Let's begin with an arginine. It sits on a helix of our target, a DUF1330 domain-containing protein from Bacteroidota, and our nanobody gathers tyrosines and a leucine around it. Every structure and outcome here is a computed prediction, with no affinity measured.

The target: MLYYTQVVFVKQGQEDAFHAFEDQVLPLLQQYRGELIYRVRPAESSVITTTMGLPYEIHLVTFPTRADFEAYRDDPQRRQYMGLKDQSIERVILIEGTAL

The starting nanobody: EVQLVESGGGVVQPGGSLRLSCAASGFTLSKDVMYWYRQAAGIERELIASINPAGVLYYVKSVKGRFTISRDNSENTMYLQMNSLRAEDTGLYYCAKERIETYGGGFIIVFSGKYWGQGTLVTVSS

A model of the two together, with the target as the first chain:
């Protein structure tokens, strides 16, 4: 079981495009045995300390294998929404974890 | 330094063929997801094709069956073979890759947009 933490930074003024992207691609997780465990949109005041900027959303997602994650990443339906991703996302920090 | 240089654009008649090249330096092309985008006048760049390290291909519907992406790992070069060209294929063609930085021995991966080439112009006209 692999655990992916994503810290997502959205371009100023592009929040609606980001929401549209997520609405289309997050439902695709199930096709690749992916599971969205946690999704938070912190208020600016909730960010106590950062050296990497203010996140827009933080996700915890699981996949049984790296191949499942890579298949989701490369999914043709997901690729259709690349325009929304390019428009809205400034930066993503990705952390892959495994059980100790 | 990551660099991408497109070439092979030109003027061709409808139904003709062109082969575009994307020469890469500063990284190993076969280890990254590589993209082809195109930009028609007055329109934003659009993704048209991609290839991942495992060789899995993606094409948008408008080019599927007519365009073929490939790579030559010994030359660190990606290609786009364009057949049965149409007037609507006219545009500036870019290759691209994700801008990726790693920290803590690869534990933290940061994606921050894309590296782009300068583009190569394809004109399909009678």
């Amino acid at each position: 079981m692999l655990y992916y933490t994503q810290v997502v930074f959205v371009k100023q003024g592009q929040e609606d495009a980001f929401h549209a992207f997520e609405d289309q691609v997050l439902p695709l997780l199930q096709q690749y045995r992916g599971e969205l465990i946690y999704r938070v949109r912190p208020a600016e005041s909730s960010v106590i300390t950062t050296t990497m900027g203010l996140p827009y959303e933080i996700h915890l997602v699981t996949f049984p294998t790296r191949a499942d994650f890579e298949a989701y990443r490369d999914d043709p339906q997901r690729r259709q929404y690349m325009g929304l991703k390019d428009q809205s996302i400034e930066r993503v920090i990705l952390i892959e974890g495994t059980a100790l | 330094e990551v660099q991408l240089v497109e070439s092979g654009g030109g003027v061709v008649q409808p139904g003709g063929s062109l082969r575009l090249s994307c020469a890469a330096s500063g990284f190993t092309l076969s280890k990254d997801v590589m993209y082809w985008y195109r930009q028609a006048a007055g329109i934003e760049r659009e993704l048209i094709a991609s290839i991942n390290p495992a060789g899995v291909l993606y094409y948008v519907k408008s080019v599927k069956g007519r365009f073929t992406i490939s790579r030559d790992n010994s030359e660190n070069t990606m290609y786009l073979q364009m057949n049965s060209l149409r007037a609507e294929d006219t545009g500036l063609y870019y290759c691209a890759k994700e801008r990726i930085e790693t920290y803590g021995g690869g534990f933290i991966i940061v994606f921050s947009g894309k590296y782009w080439g300068q583009g190569t112009l394809v004109t399909v006209s009678s």

We number sequentially along each chain, making that arginine R79. Around it lie the binder's Y35, L47 and Y58. Further along, binder E98 and K114 form salt bridges with target K85 and D86, while CDR3 pairs its backbone with a target strand at V92 and L94.

## Mutant 1: F111L/G113N

When F111L/G113N is introduced, the predicted complex is far weaker. In CDR3, F111 rests against target V92 and L94, and G113 grazes target E90. The mutant has no reliable pose, so we cannot tell whether the lost ring or the lost glycine matters more.

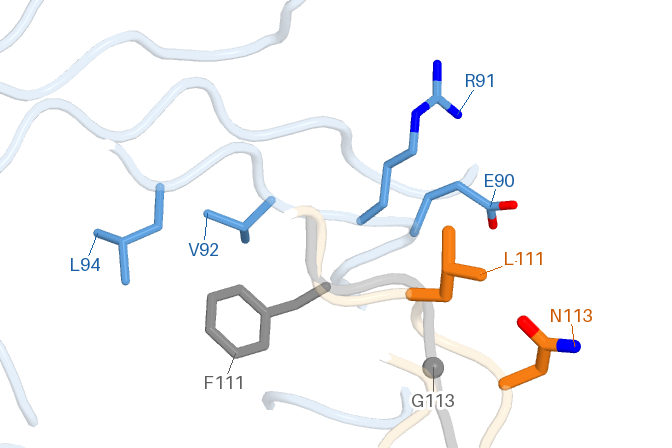
F111L/G113N near target V92, L94 and E90, with old side chains gray, new ones orange and target residues blue. Dashes in these pictures mark polar contacts in a single prediction; only those that persist from model to model count as bonds in the text.

## Mutant 2: F111K/K114N

Introduced into the starting design, F111K/K114N produces a large loss in predicted binding. One swap puts a charge at a hydrophobic contact, and the other removes the lysine that pairs with target D86. Either could explain why no dependable complex emerges.

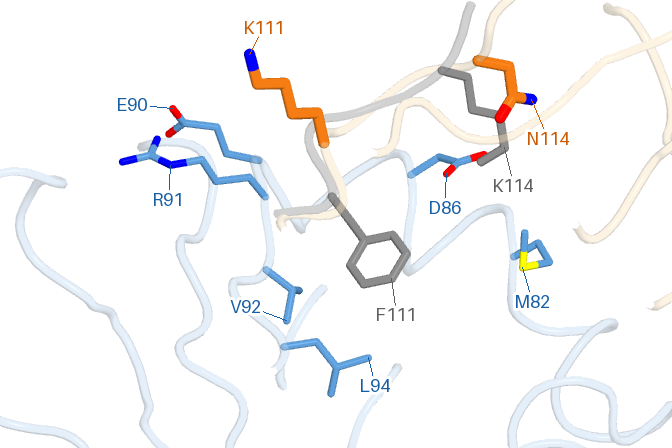
F111K/K114N beside target D86, V92 and L94.

## Mutant 3: Y35F/Y58N

Y35F/Y58N yields a binder expected to grip far less firmly than the start. CDR1 loses the hydroxyl that hydrogen-bonds to target R79, and CDR2 loses the ring lying against target P76 and R79. With the pose uncertain, both remain suspects.

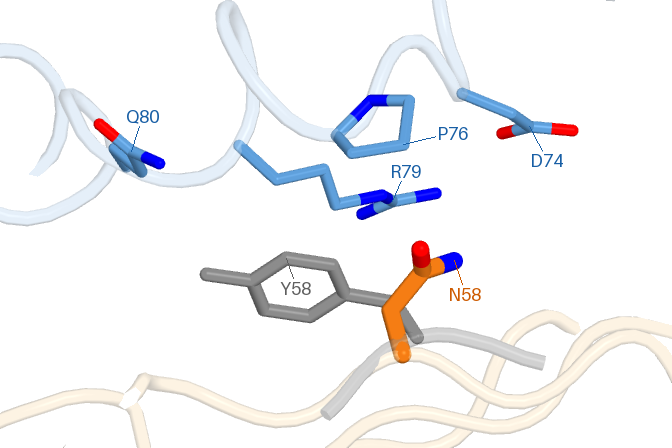
Y58N beside target P76, R79 and Q80.

## Mutant 4: E98F/S112T

The modelled interaction between the target and the E98F/S112T mutant suffers badly. In CDR3, phenylalanine cannot replace E98's salt bridge to target K85, while threonine adds a methyl beside target R91. Losing the charge seems the likelier cause, but we have no trustworthy pose to check.

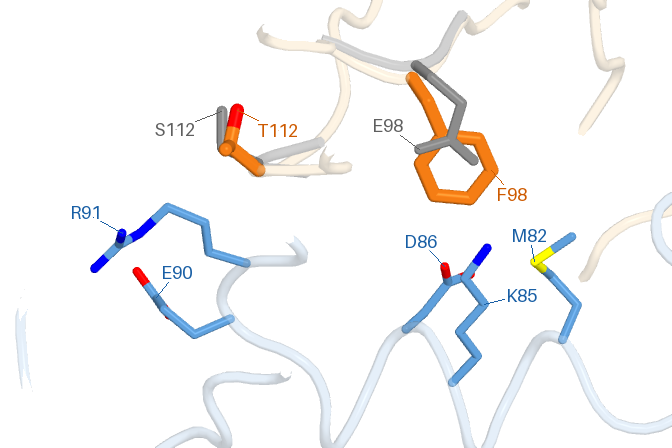
E98F/S112T laid onto the earlier pose, near target K85 and R91.

## Mutant 5: E98T/F111M

We examine predicted binding for E98T/F111M, and find a large loss relative to the start. Target K85 again loses its acidic partner, and a flexible chain replaces the flat ring against target V92 and L94. Both may contribute, and the binder cannot be placed reliably.

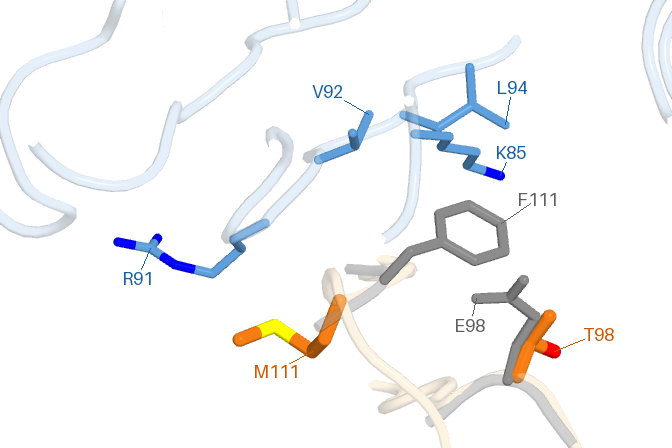
E98T/F111M laid onto the earlier pose, near target K85, V92 and L94.

## Mutant 6: I108W/F111W

When I108W/F111W is introduced, the predicted complex is about as tight as before. W108 leans on target I93 and I95, which isoleucine only brushed. W111 keeps the backbone bond to target V92 and trades L94 for K85, I89 and R91. But binder V110 loses target I93, and binder S112 loses R91, perhaps cancelling any gain. We keep the starting design.

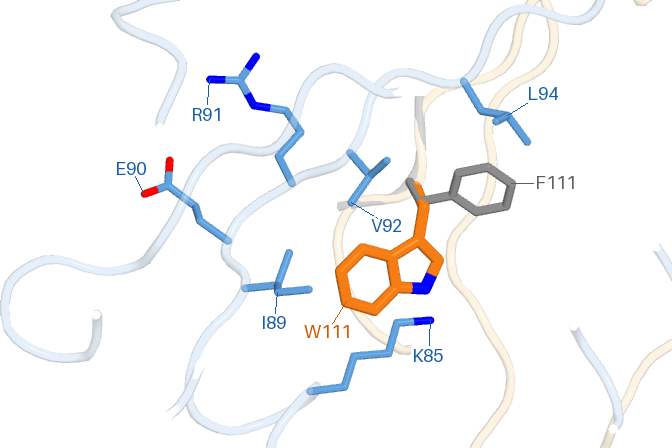
F111W among target K85, I89, R91 and V92.

## Mutant 7: Y35F/I109L

Introduced into the starting design, Y35F/I109L produces a gain in predicted binding. L109 in CDR3 keeps the backbone bond to target L94 and now packs against it too. That plausibly outweighs two losses: position 35's hydrogen bond to target R79, and binder F111's packing on target V92. Since Y35F is tolerated here, suspicion in mutant 3 shifts toward Y58N. We carry both swaps forward.

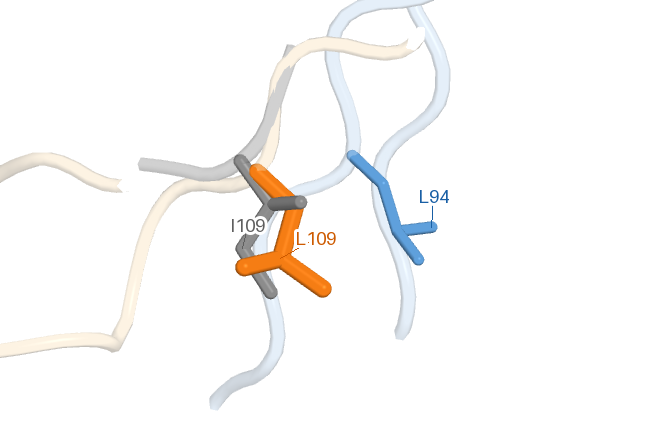
I109L beside target L94.

## Mutant 8: N52D/F111I

N52D/F111I yields a binder predicted to grip less firmly than the best design so far. In CDR2, a hydrogen bond to target D74 gives way to two neighboring negative charges, which probably repel. I111 keeps its backbone bond but loses the packing against target L94.

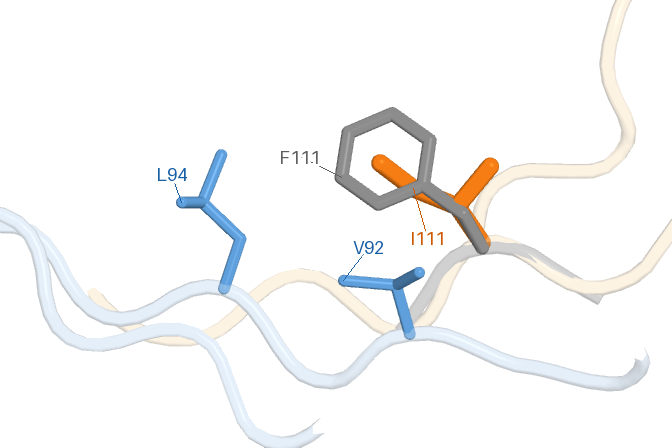
F111I beside target V92 and L94.

## Mutant 9: N52Y/Y58S

For N52Y/Y58S, the computed interaction suffers heavily, leaving no convincing pose. A bulky ring replaces the asparagine bonded to target D74, while the ring covering target P76, R79 and Q80 disappears. We may be crowding one spot and emptying another.

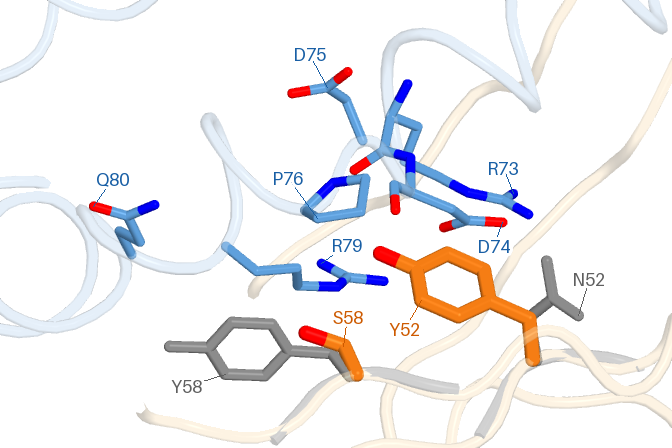
N52Y/Y58S laid onto the earlier pose, near target D74, P76, R79 and Q80.

## Mutant 10: V33W/Y58T

Turning to V33W/Y58T, we find a large predicted loss against the best design so far. V33 in CDR1 just skims target R73, D74 and R79, where tryptophan may not fit, and the binder's Y58 ring is gone again. The pose is too uncertain to separate these explanations.

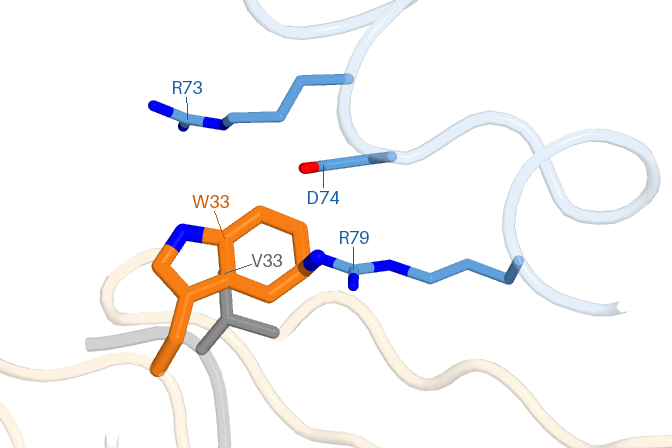
V33W beside target R73, D74 and R79.

## Mutant 11: L109Y/F111Y

When L109Y/F111Y is introduced, the modelled complex is tighter. Y109 preserves both the backbone bond and the packing at target L94. Y111, still bonded to target V92, now lies against K85, I89 and V92 instead of L94. That broader reach may help, though we cannot credit either swap alone. Both go forward.

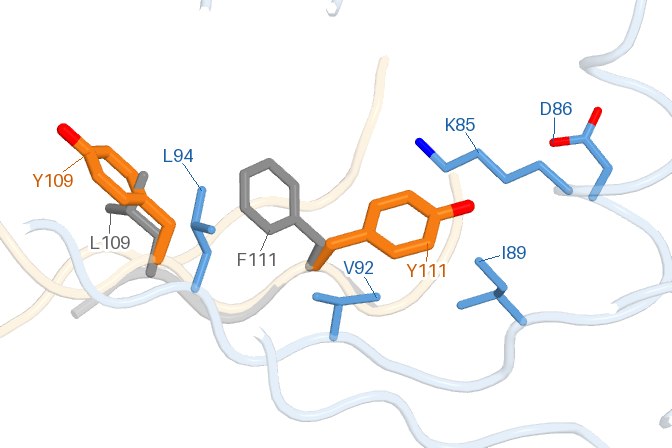
L109Y/F111Y among target K85, I89, V92 and L94.

## Mutant 12: E98Q/V110L

Introduced into the best design so far, E98Q/V110L produces a loss in predicted binding. L110 touches target R91 as valine did. Glutamine, similar in shape to glutamate but neutral, gives up the salt bridge to target K85 and finds no lasting contact. Binder Y111 also slips from target K85 and I89 toward L94. The missing charge is the likeliest cause.

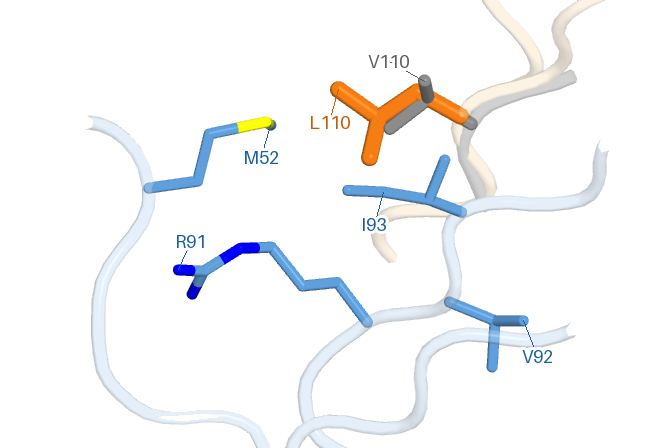
V110L beside target R91 and I93.

## Mutant 13: Y58H

Y58H yields a binder expected to grip less firmly than the best design so far. Histidine still meets target P76 and R79, so the contacts don't explain the drop. Perhaps the smaller, more polar ring covers them less well.

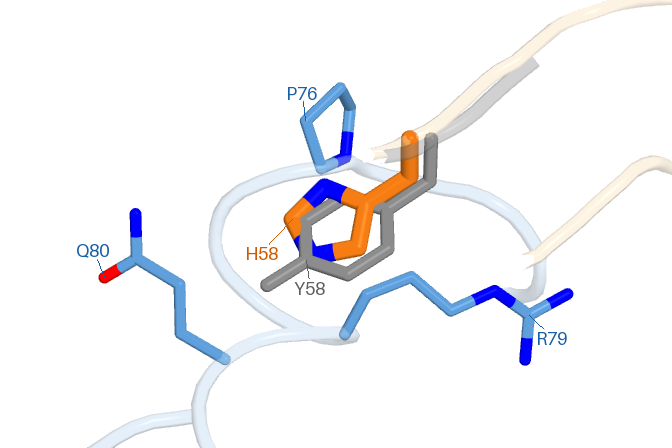
Y58H beside target P76, R79 and Q80.

## Mutant 14: F107L

The predicted interaction between the target and the F107L mutant is essentially unaffected. This CDR3 position bonds to target E96 through its backbone, which either residue can do. Leucine adds packing there without evident benefit, so F107 stays.

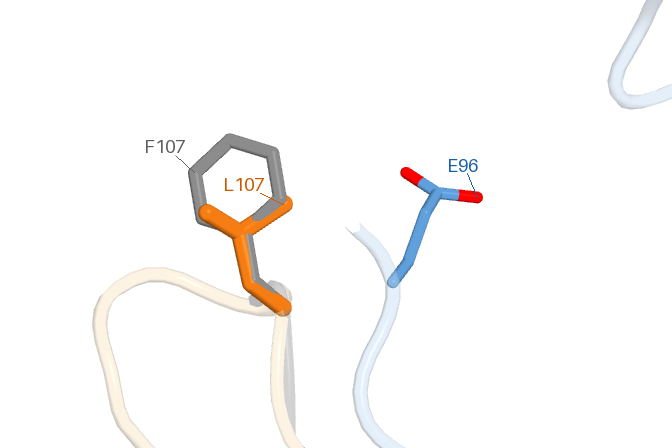
F107L beside target E96.

## Mutant 15: F35Y/N52S

We examine computed binding for F35Y/N52S, and find a gain over the best design so far. The restored Y35 lies against target R79 and M82 as before, and S52 touches target D74 without asparagine's hydrogen bond. Binder V56 now reaches target P76, while binder Y111 trades K85, I89 and V92 for L94. These contacts offer no clear explanation, but both swaps go forward.

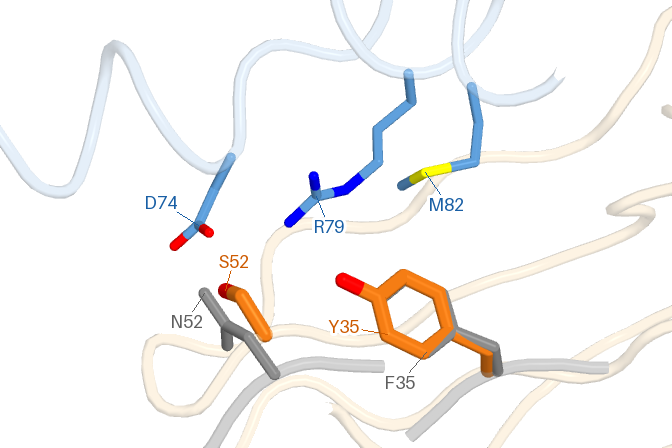
F35Y/N52S beside target D74, R79 and M82.

## Mutant 16: S112H

When S112H is introduced, the predicted complex is hardly different in strength. In CDR3, serine only brushes target E90, whereas histidine rests on R91, and binder V56 picks up target D74. These additions apparently count for little, and we keep S112.

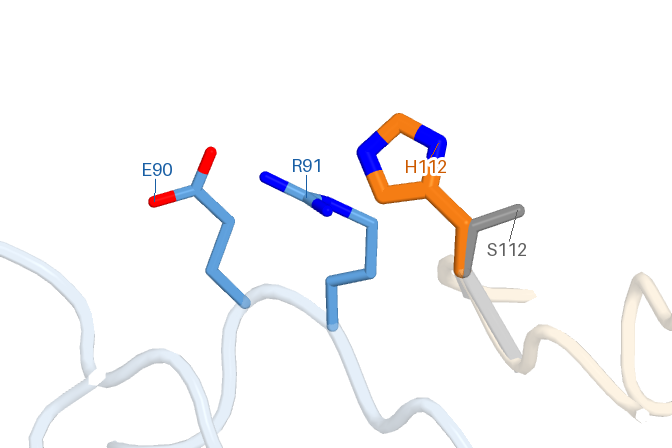
S112H beside target E90 and R91.

## Mutant 17: V33S

Introduced into the best design so far, V33S produces a gain in predicted binding. Where valine scarcely made contact, serine hydrogen-bonds to target D74 and R79, and binder Y35 regains its bond to R79. This swap acts alone, and a small hydroxyl seems to suit these charged neighbors better than a hydrocarbon does. We keep it.

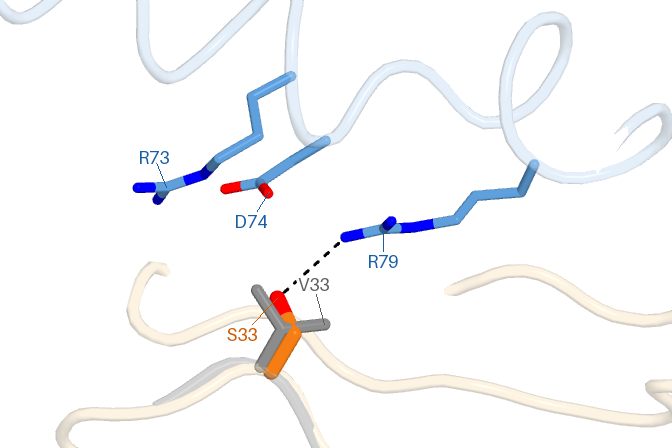
V33S beside target R73, D74 and R79.

## Mutant 18: S52Y/K114P

S52Y/K114P yields a binder predicted to grip far less firmly than the best design so far. Y52 leans on target R79 rather than D74, and proline touches target D86 without a salt bridge. The binder shifts, and its S33 and Y35 lose their hydrogen bonds to R79. Crowding, lost charge and a stiffened backbone could all contribute.

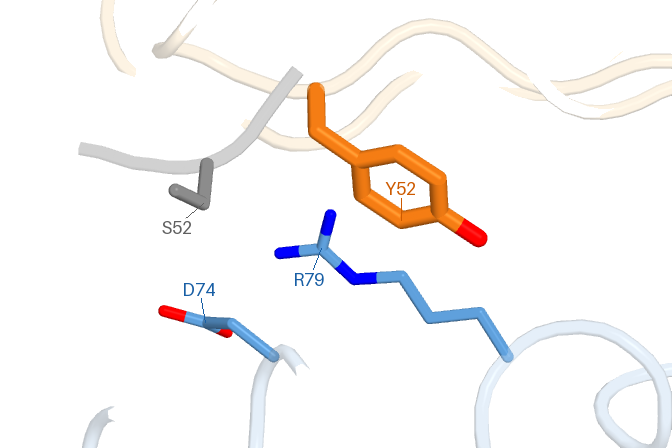
S52Y beside target D74 and R79.

## What the target wants

Our best design is mutant 17, predicted to bind far better than the start. Its net changes are V33S/N52S/I109Y/F111Y.

Its sequence: EVQLVESGGGVVQPGGSLRLSCAASGFTLSKDSMYWYRQAAGIERELIASISPAGVLYYVKSVKGRFTISRDNSENTMYLQMNSLRAEDTGLYYCAKERIETYGGGFIYVYSGKYWGQGTLVTVSS

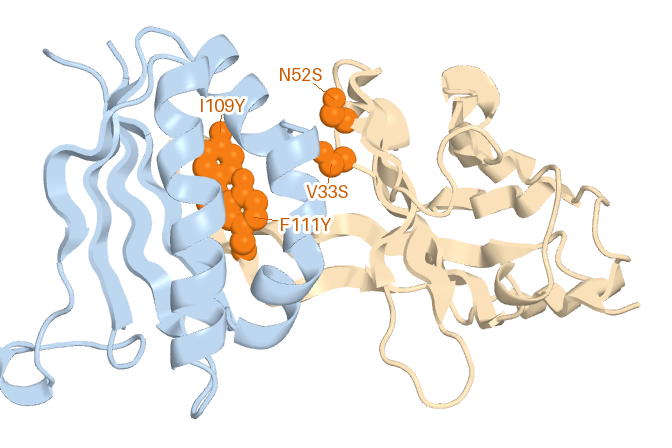
The whole final complex, with the target pale blue, the binder pale orange and side chains that differ from the start as orange spheres.

So we return to target R79. Around it, the predictions favor tyrosines at binder positions 35 and 58, alongside L47, and small polar residues at 33 and 52, facing target D74. Single swaps support serine at 33 and tyrosine at 58, while the other preferences rest on paired swaps or contacts alone.

Along the target's strand, they favor backbone pairing through binder positions 107, 109 and 111, with leucine or tyrosine at 109 to cover target L94 and an aromatic ring at 111. They also favor matched charges, with binder E98 opposite target K85 and binder K114 opposite target D86.

They argue against bulk at 33 or 52, an acid beside target D74, shrinking 58, removing the ring at 111, and breaking either salt bridge.